The site in question, on a DUF1543 domain-containing protein from Chlamydiota, poses a problem of mixed chemistry. Hydrophobic side chains lie among acidic, basic and amide groups, spread over helices, strands and loops. A binder, here a nanobody (VHH), has to cover the greasy parts without burying polar groups that have no partner.

Target sequence: MDKKLFAVYLGGRAERCNIELHDVVFVIGESLKSTYEHLRKKWFGSLKNLHIDAYIHLQHVDGYEIHLSKDRMLQEDSAKKLYFINLGAYKGTDFMEYHQNVFYVSSSSAEAIKRAKSELCAGMDQVHKDDAILIKKASHSIDYDVDDIFELAQVDEYYISLKMCPDISNSIPVPKYIKLS

Starting nanobody: QVKLEESGGGLVQAGGSLRLSCAASERTFGINAMAWFRQAPGAEREFVAVIRGYDDDTYYADSVKGRFTISRDNAKVTVYLQMNNLKREDTAVYFCAVRGLGVYGGFIYYYYYWGQGTQVTVSS

Structure prediction before any mutation:
């Protein structure tokens, strides 16, 4: 029975919000569709207009294959851990905060944070052409802030373990609007 | 855009050594994995070795473990494969591959680049 780990970007509303809210939740099932009831239970707000905006079948991260087991003993002695990182940045005078979500395999949260900030800086250089001096100074003088980081060691009753595999590809997000309401 | 150039292949006697190099033709932000694959005549391409990310973690196919060493320079734009104690079954075209990272429209994209290959021939 092949269980799959999904990261799901949910959108919806809660009481007294003026704009739509979003959260990343983690669920396990044989397919994305088999997780819909669990997604509704994990959502913190109203079920009305609840939807998926994107999802990832987390299968490969950084040359590691993700394995799920109800047996915690299979998770032991790993120097590498799976991290989820949410980062925020500001861009010019835009009235919003921009966020990046990444999954890394790393030996520590400190190393994962350092890597995330380094890789985001490389990407932000493309945005400099129109507001180059301001964004460049903000990128160097106001570092990206890590809003959230945590290790994905367990989701529900499943423990996550990592096995090195001969692959350089990563699981990628699938942007797809799916009503859950 | 990014072009990978392999070098260091050639003819070598069994038991000998070769060192392959692979360099990117231009600066690429966010390179976080570099690997070698090989393809013998009439066979499918197979994984040889990978060096990953900012921690330089390595992984090898069982057939080359202990004989081959993957490494990269301090600038992390050139990858090497040191091949020792070469055997006839190591004869193949060796391909360099890299994974880069970019951000576009707020999304993270992985970019994959492959070299043209360099021939390694091991004679008895």
């Amino acid at each position: 029975m092949d269980k799959k780990l999904f990261a799901v970007y949910l959108g919806g509303r809660a009481e007294r919000c003026n704009i739509e809210l979003h959260d990343v939740v983690f669920v396990i099932g044989e397919s994305l569709k088999s997780t819909y009831e669990h997604l509704r239970k994990k959502w913190f707000g109203s079920l009305k207009n609840l939807h998926i905006d994107a999802y990832i079948h987390l299968q490969h991260v950084d040359g590691y294959e993700i394995h799920l087991s109800k047996d915690r003993m299979l998770q032991e002695d790993s120097a590498k851990k799976l991290y989820f990182i949410n980062l925020g940045a500001y861009k010019g005078t835009d009235f919003m905060e921009y966020h990046q979500n990444v999954f890394y395999v790393s030996s520590s949260s400190a190393e994962a944070i350092k890597r995330a900030k380094s890789e985001l800086c490389a990407g932000m250089d493309q945005v400099h052409k129109d507001d180059a001096i301001l964004i460049k100074k903000a990128s160097h003088s106001i570092d990206y802030d890590v809003d959230d980081i945590f290790e994905l060691a367990q989701v529900d009753e499943y423990y996550i373990s990592l096995k090195m595999c001969p692959d350089i590809s990563n699981s990628i997000p699938v942007p797809k609007y799916i009503k859950l309401s | 855009q990014v072009k990978l150039e392999e070098s260091g292949g050639g003819l070598v006697q069994a038991g000998g050594s070769l060192r392959l190099s692979c360099a990117a033709s231009e600066r690429t932000f966010g390179i976080n994995a570099m690997a070698w694959f090989r393809q013998a005549p009439g066979a499918e391409r197979e994984f040889v070795a990978v060096i990953r990310g900012y921690d330089d973690d390595t992984y090898y196919a069982d057939s080359v473990k202990g004989r081959f060493t993957i490494s990269r320079d301090n600038a992390k734009v050139t990858v090497y494969l040191q091949m020792n104690n070469l055997k006839r079954e190591d004869t193949a075209v060796y391909f360099c591959a890299v994974r880069g990272l970019g951000v576009y429209g707020g999304f993270i994209y992985y970019y994959y680049y492959w070299g043209q290959g360099t021939q390694v021939t091991v004679s008895s």

Every structure and outcome below is computed, and none has been tested at the bench. Numbering runs sequentially along each chain rather than by an antibody scheme. Each trial mutates the reference, meaning the best design so far, and is compared with it.

## Trial 1: positions 57 and 101

p.Asp57Glu/p.Leu101Ala lengthens an acid in CDR2 and trims a leucine in CDR3. The starting nanobody has no reliable placement on the target, so neither old residue has assignable contacts. The pair comes out behind in the prediction. Its placement is also uncertain, leaving the cause open.

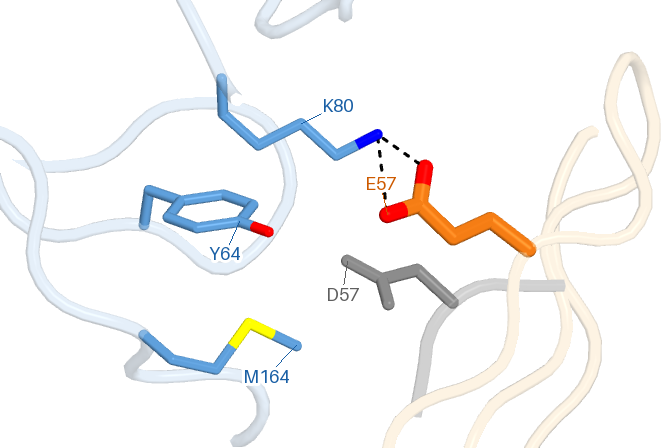
The site of p.Asp57Glu with target Tyr64, Lys80 and Met164, showing the old side chain in gray, the new one in orange and target residues in blue. Dashes in these pictures mark polar contacts in a single prediction; the text follows the consensus of the predictions, so the two can differ.

## Trial 2: positions 106 and 112

p.Gly106Ala/p.Tyr112Ser adds a methyl group and removes an aromatic ring at CDR3 positions whose partners are unknown. The variant is inferior by the score. No dependable binding geometry emerges to explain why.

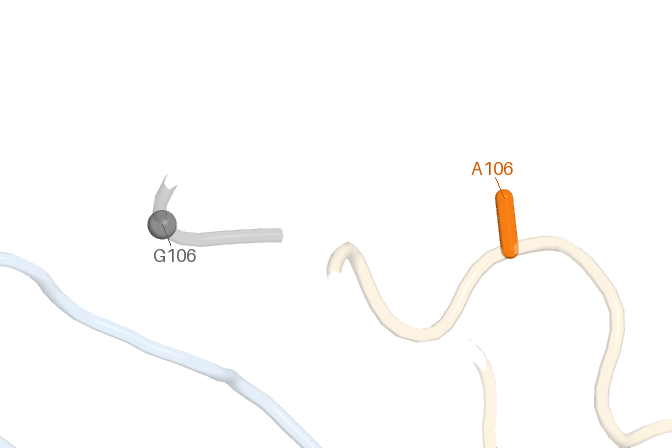
p.Gly106Ala with the old binder laid onto the new pose and no target residue near enough to draw.

## Trial 3: position 106

p.Gly106Asp puts an acid in place of the same CDR3 glycine. It comes out behind in the prediction, again without a trustworthy pose. The loop may need glycine's backbone freedom, which would fit both replacements, though the alanine was not tested alone.

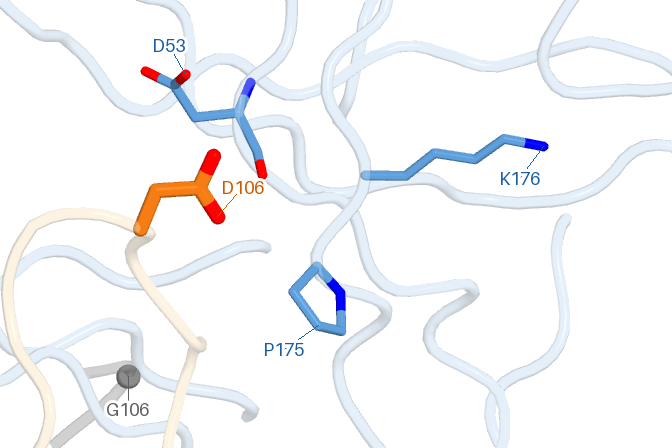
p.Gly106Asp with target Asp53, Pro175 and Lys176, the old binder superimposed on the new pose.

## Trial 4: positions 99 and 112

p.Arg99Glu/p.Tyr112Asn reverses a charge and swaps a ring for a small amide, both in the still unplaced CDR3. The combination is predicted to destabilize the complex. There are no reliable contacts from which to assign blame.

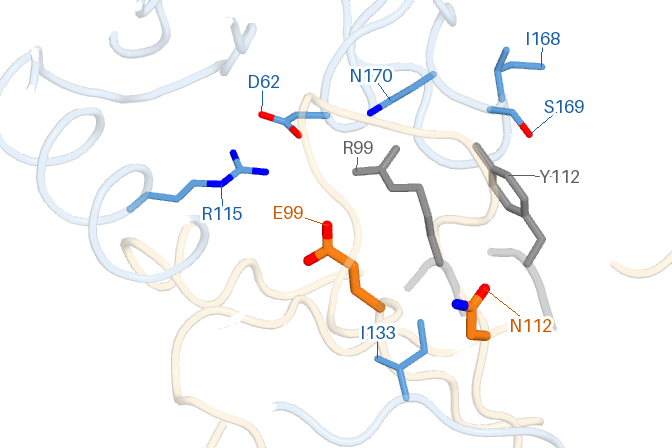
p.Arg99Glu/p.Tyr112Asn with target Asp62, Arg115, Ile133, Ile168, Ser169 and Asn170.

## Trial 5: positions 55 and 99

p.Asp55Leu/p.Arg99Trp replaces charged residues in CDR2 and CDR3, neither with a known partner, by hydrophobic ones. The result is inferior by the score. Extra greasy surface fails to settle the pose, and the starting design remains the reference.

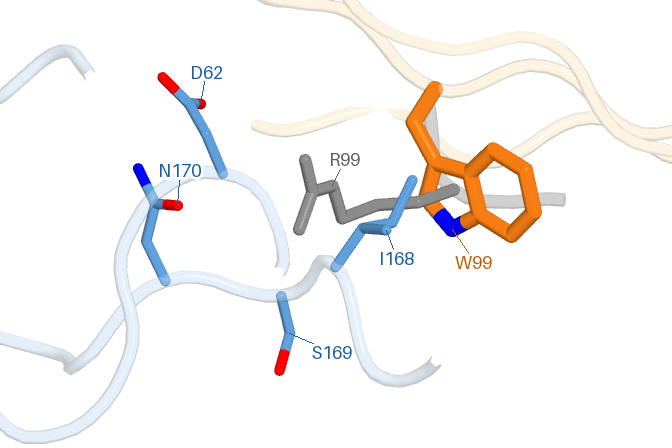
p.Arg99Trp with target Asp62, Ile168, Ser169 and Asn170.

## Trial 6: position 107

p.Phe107Leu exchanges a CDR3 ring of undetermined contacts for a smaller aliphatic side chain. It comes out ahead in the prediction and becomes the reference. The nanobody now has a credible placement, although Leu107 only grazes target Gln100. So little contact does not explain the gain, which may arise indirectly through loop shape.

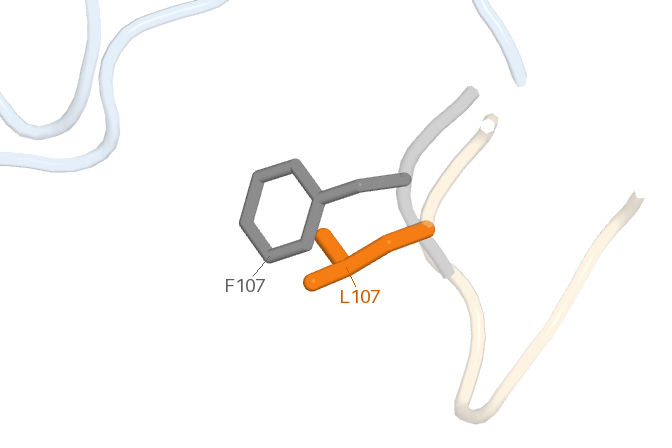
p.Phe107Leu, with no target residue within drawing distance.

## Trial 7: position 33

p.Ala33Leu enlarges a CDR1 residue that just reaches target Ile168. The modelled interface improves, and the mutation is carried forward.

Leu33 rests against target Gly63 and Ile168, and the nanobody shifts. Binder Asn32 gains a hydrogen bond to target Glu119, binder Tyr59 meets target Cys165, and binder Arg99 moves from target Ile168 to Asn170. The larger side chain probably fills space that alanine left empty, reseating its neighbours as it does so.

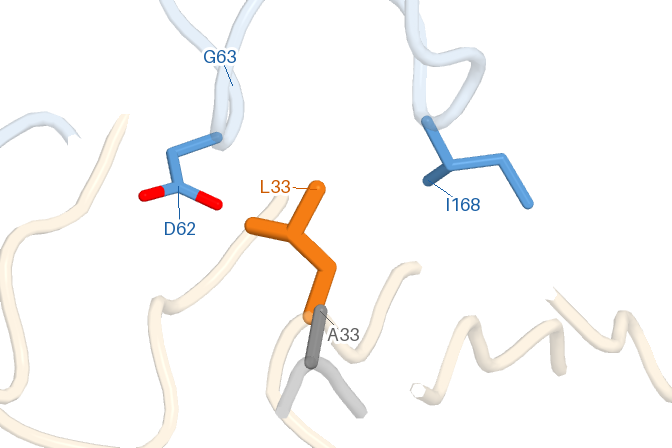
p.Ala33Leu with target Asp62, Gly63 and Ile168.

## Trial 8: positions 30 and 101

p.Gly30His/p.Leu101Asn alters two lightly engaged residues: Gly30 in CDR1 skims target Glu119, and Leu101 skims target Glu119 and Leu120. The prediction is essentially level, so the reference stays.

His30 lies against target Glu119 and hydrogen bonds to the backbone of target Ser118, while Asn101 keeps the same faint contacts. Like-charge approaches of binder Arg52 to target Lys80 and binder Asp55 to target Glu111 also disappear. These apparent gains bring no net benefit, perhaps because polar groups must give up water to make new contacts.

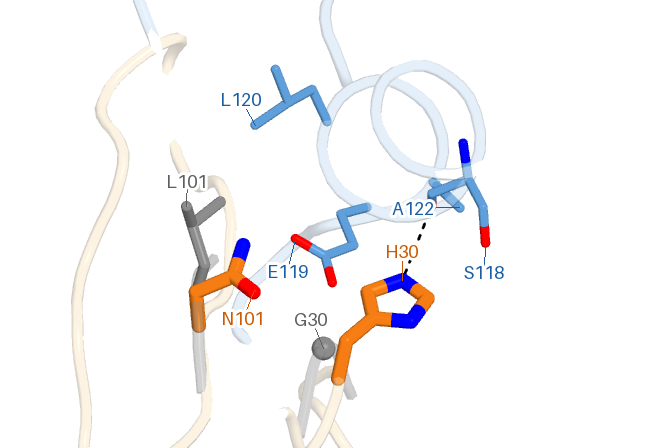
p.Gly30His/p.Leu101Asn with target Ser118, Glu119, Leu120 and Ala122.

## Trial 9: positions 28 and 50

p.Thr28Asp/p.Val50Asp introduces two acids. Thr28 in CDR1 has no lasting target contact, and Val50 in CDR2 brushes target Met164 and Cys165. The variant comes out far behind in the prediction and loses its defined placement. A carboxylate beside those nonpolar residues is the likelier culprit, since it would be costly to strip of water, but the mutations are not separated.

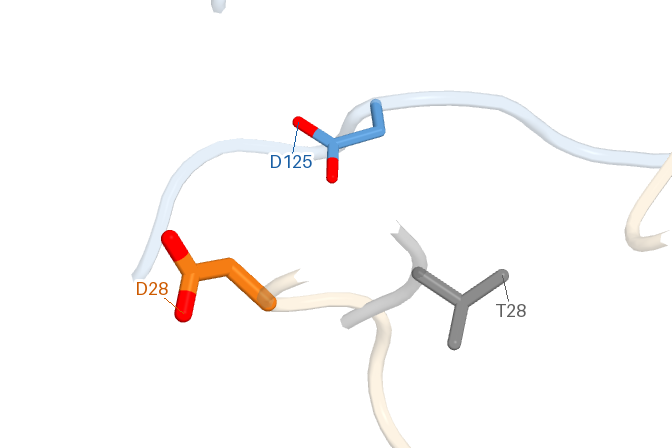
p.Thr28Asp with target Asp125, the variant overlaid on the earlier design's pose.

## Trial 10: positions 32 and 107

p.Asn32Ser/p.Leu107Phe shortens the CDR1 residue that hydrogen bonds to target Glu119 and restores phenylalanine where leucine grazes target Gln100. The modelled interaction gets stronger, making this the new reference.

Ser32 only skims target Arg115, and Phe107 has no persistent partner. Binder Arg52 no longer sits close to target Lys80, so relief of repulsion may contribute. Neither mutation can take sole credit, but Leu107 is evidently dispensable in this background.

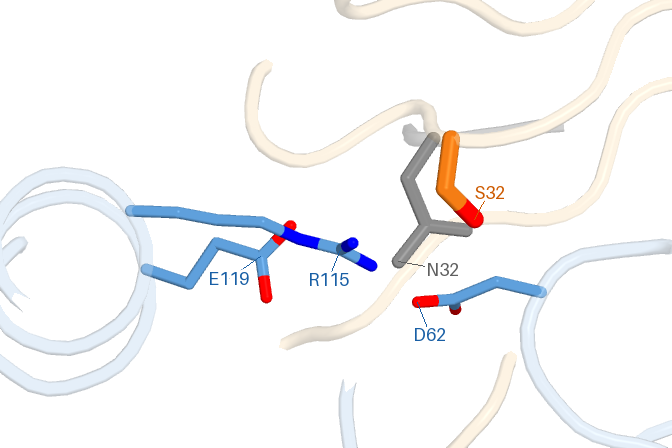
p.Asn32Ser with target Asp62, Arg115 and Glu119.

## Trial 11: positions 57 and 112

p.Asp57Glu/p.Tyr112Trp enlarges two well-connected residues. Asp57 hydrogen bonds to target Tyr64, forms a salt bridge with target Lys80 and leans on target Met164. Tyr112 lies against target Ile168 and Ser169 and hydrogen bonds to the backbone of target Asn170. The modelled interface deteriorates sharply.

Glu57 keeps the aspartate's contacts, but Trp112, lacking the hydroxyl, retains only target Ile168. In the shifted pose, binder Phe29 reaches target Ala122, while binder Leu33, Val103 and Tyr110 lose target Ile168, Leu120 and Asn170, respectively. Binder Arg52 also returns near target Lys80. The cost plausibly comes from this wider rearrangement.

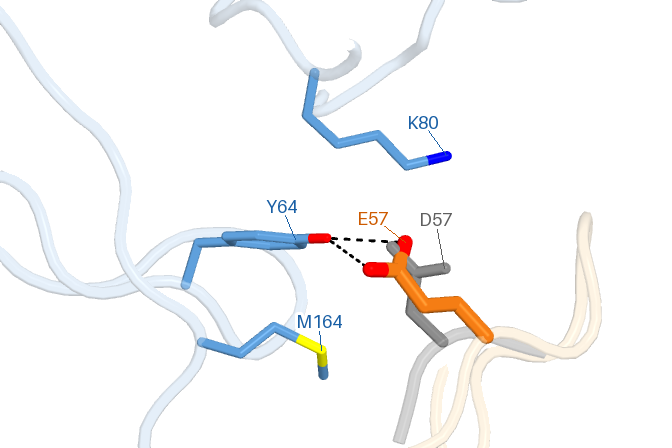
p.Asp57Glu in the double mutant, with target Tyr64, Lys80 and Met164.

## Trial 12: position 57

p.Asp57Glu now stands alone, changing the acid that touches target Tyr64, Lys80 and Met164. The modelled interaction gets weaker. Glu57 still pairs with target Lys80 but loses the other partners, suggesting that an extra methylene misplaces the carboxylate. The loss is smaller than in trial 11, so Trp112 appears to add a cost in that particular combination.

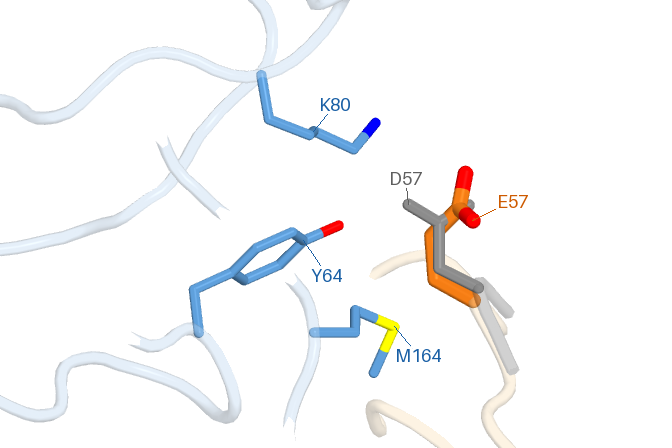
p.Asp57Glu alone, with target Tyr64, Lys80 and Met164.

## Trial 13: positions 101 and 112

p.Leu101Lys/p.Tyr112Trp puts a positive charge where leucine rests on target Glu119 and replaces the tyrosine on the target's Ile168 to Asn170 loop. The pair is far inferior by the score.

Lys101 forms a salt bridge with target Glu119, binder Ile108 gains target Val102, and binder Arg99 moves clear of target Arg115. Trp112 again holds only target Ile168. The new ion pair apparently cannot pay for what is lost, though either mutation could be responsible.

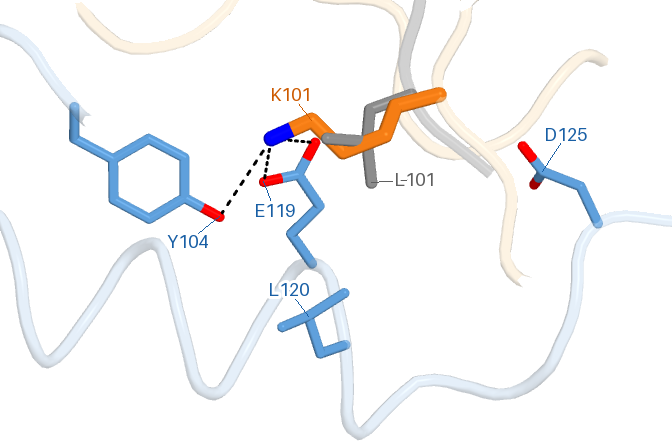
p.Leu101Lys with target Tyr104, Glu119, Leu120 and Asp125.

## Trial 14: position 108

p.Ile108Trp enlarges a CDR3 residue nestled against target Gln100 and Leu120. It is predicted to destabilize the complex severely. Trp108 spreads along target Gln100, Asn101 and Val102 but leaves Leu120, and binder Tyr110 loses target Ile172. The indole is probably too bulky for the spot between strand and helix that isoleucine occupies.

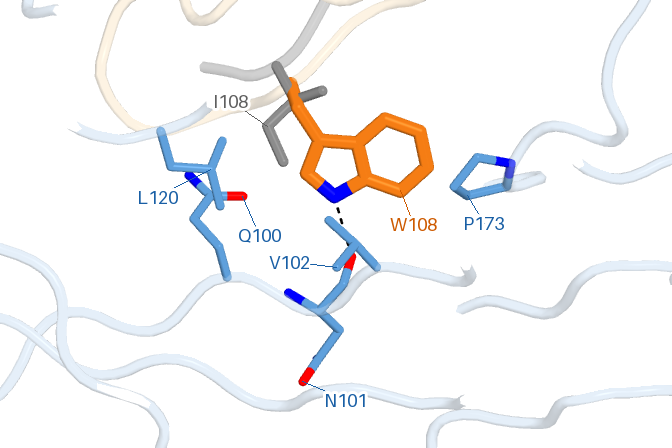
p.Ile108Trp with target Gln100, Asn101, Val102, Leu120 and Pro173.

## Trial 15: positions 29 and 112

p.Phe29Ser/p.Tyr112Trp removes a CDR1 ring with no consistent target contact and replaces the tyrosine bonded to target Asn170. This design comes out far behind in the prediction.

Ser29 brushes target Ala122, and Trp112 sits on target Ile168. As the pose moves, binder Val50 takes over from Leu33 against that isoleucine, and binder Arg99 and Tyr110 both lose target Asn170. A looser hold on this loop may explain the drop, or Phe29 may be needed to support CDR1 itself.

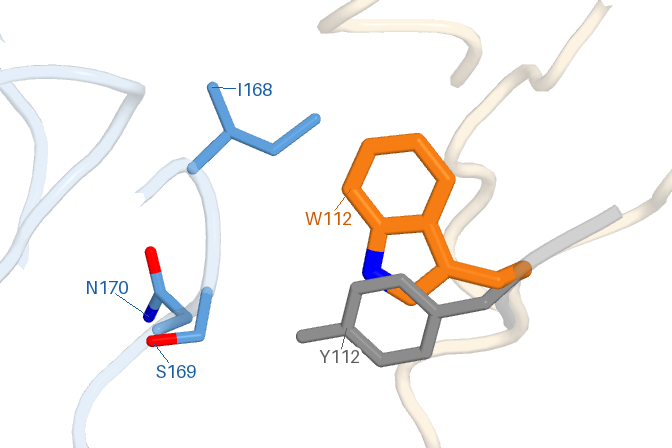
p.Tyr112Trp with target Ile168, Ser169 and Asn170.

## Trial 16: positions 104 and 112

p.Tyr104Leu/p.Tyr112Trp changes two CDR3 tyrosines, the first lying on target Asp125 and Gln126, the second on the target's Ile168 loop. The modelled interface deteriorates.

Leu104 merely grazes target Met124, and Trp112 keeps only target Ile168. The nanobody shifts, bringing its Phe29 and Val50 onto target Ala122 and Ile168. Meanwhile binder Val103 loses target Leu120, and binder Tyr110 loses target Asn170 and Ile172. Leucine may suit the polar patch less well than tyrosine, but its effect is not isolated.

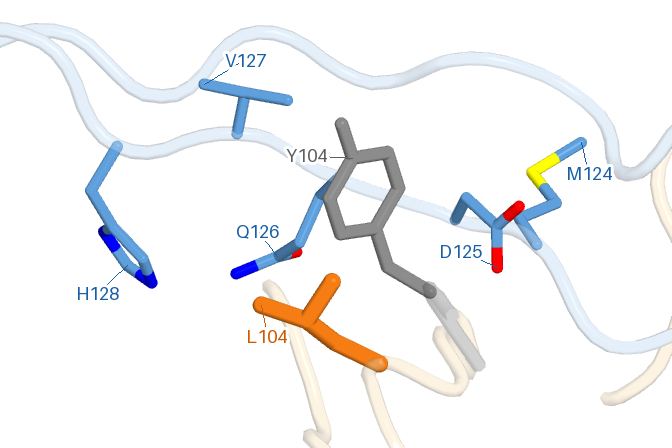
p.Tyr104Leu with target Met124, Asp125, Gln126, Val127 and His128.

## Trial 17: positions 111 and 112

p.Tyr111Lys/p.Tyr112Trp replaces adjacent CDR3 tyrosines, one resting on target Gln126 and the other touching target Ile168, Ser169 and Asn170. The variant is superior by the score and becomes the reference.

Lys111 has no stable partner, and Trp112 contacts target Ile168. In the adjusted pose, binder Phe29, Val50 and Phe107 gain target Ala122, Ile168 and Gln100, respectively. Binder Leu33 and Val103 lose target Ile168 and Leu120, and the backbone of binder Gly106 loses its hydrogen bond to target Gln100.

These exchanges do not clearly explain the gain. Since every other Trp112 design falls behind, the change at 111 may let CDR3 accommodate the indole, but neither mutation is tested alone.

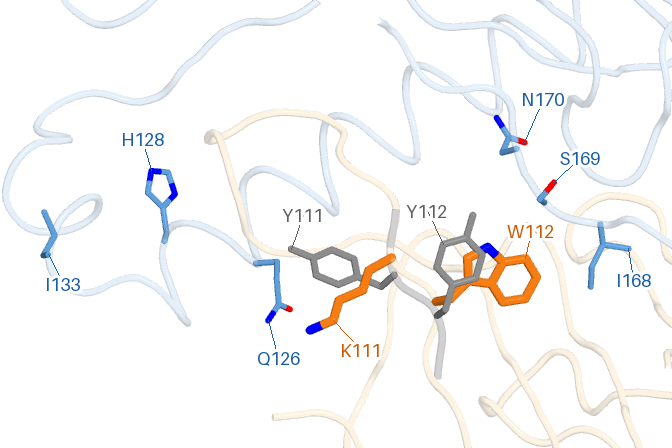
p.Tyr111Lys/p.Tyr112Trp with target Gln126, His128, Ile133, Ile168, Ser169 and Asn170.

## Trial 18: position 101

p.Leu101Lys changes only the leucine that now lies against target Glu119 and Ala122. The modelled interaction gets much weaker, and the reference stays.

Lys101 hydrogen bonds to the backbone of target Glu119 without forming a salt bridge. The pose shifts, with binder Phe107 gaining target Pro173 and the binder Tyr110 backbone bonding to target Asn170. In CDR2, however, Val50, Arg52 and Tyr59 lose their packing against target Ile168, Val105 and Cys165. Asparagine was tolerated here alongside His30, so lysine's length or charge seems a likelier problem than polarity alone.

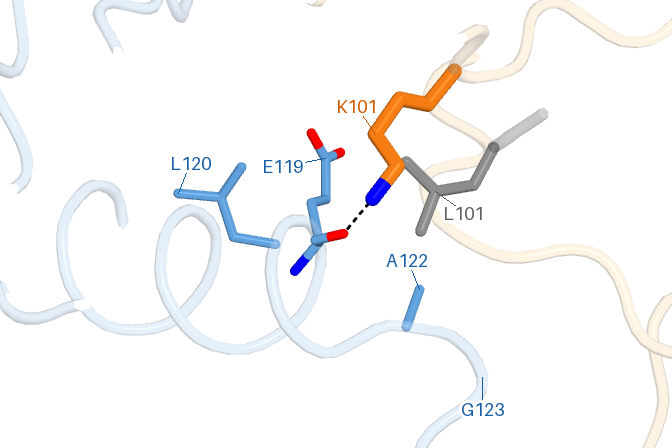
p.Leu101Lys with target Glu119, Leu120, Ala122 and Gly123.

## The resulting design

The best design is that of trial 17, which differs from the start by p.Asn32Ser/p.Ala33Leu/p.Tyr111Lys/p.Tyr112Trp. It comes out far ahead of the start in the prediction, and its interface is modelled with confidence.

Final sequence: QVKLEESGGGLVQAGGSLRLSCAASERTFGISLMAWFRQAPGAEREFVAVIRGYDDDTYYADSVKGRFTISRDNAKVTVYLQMNNLKREDTAVYFCAVRGLGVYGGFIYYKWYWGQGTQVTVSS

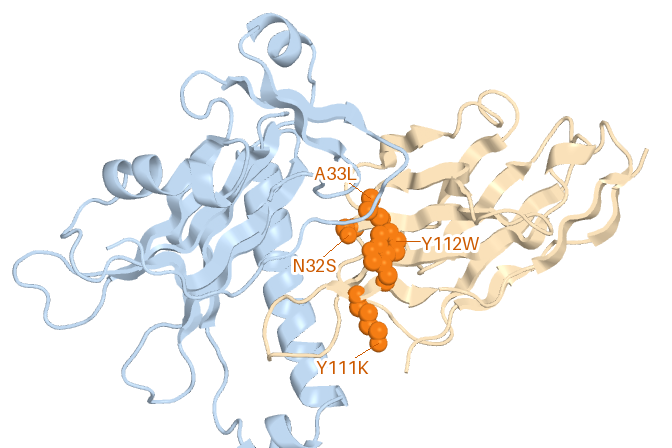
The whole final complex, with the target pale blue, the binder pale orange and side chains that differ from the start as orange spheres.

## What this target wants

The predictions favor hydrophobic cover over the target's Met164 to Ile168 stretch. Binder Phe37, Val50 and Trp112 surround target Ile168, while binder Phe47 and Tyr59 meet target Pro166, so the framework contributes through both phenylalanines. At binder position 33, leucine is preferred to alanine and ends up against target Asp62 and Gly63.

They also favor precisely placed polar partners. Binder Asp55 and Asp57 pair with target Lys80, and the short acid at 57 also bonds to target Tyr64. Binder Arg52 bonds to the backbone of target Asp62 and Val105. Binder Arg99 pairs with target Asp62 and bonds to target Asn170, despite the nearby target Arg115.

On the helical side, the modelled interface relies on binder Tyr54 and Tyr110 to combine packing and hydrogen bonding around target Arg115 and Glu119. Nonpolar binder Phe29, Leu101 and Val103 cover the target's Glu119 to Gln126 region, and binder Phe107 and Ile108 span strand and helix.

The predictions argue against lysine at binder position 101, tryptophan at 108 and glutamate at 57, and less certainly against an acid at 50 or replacing Gly106. They favor Trp112 only in the company of Lys111, so those two are best carried as a pair.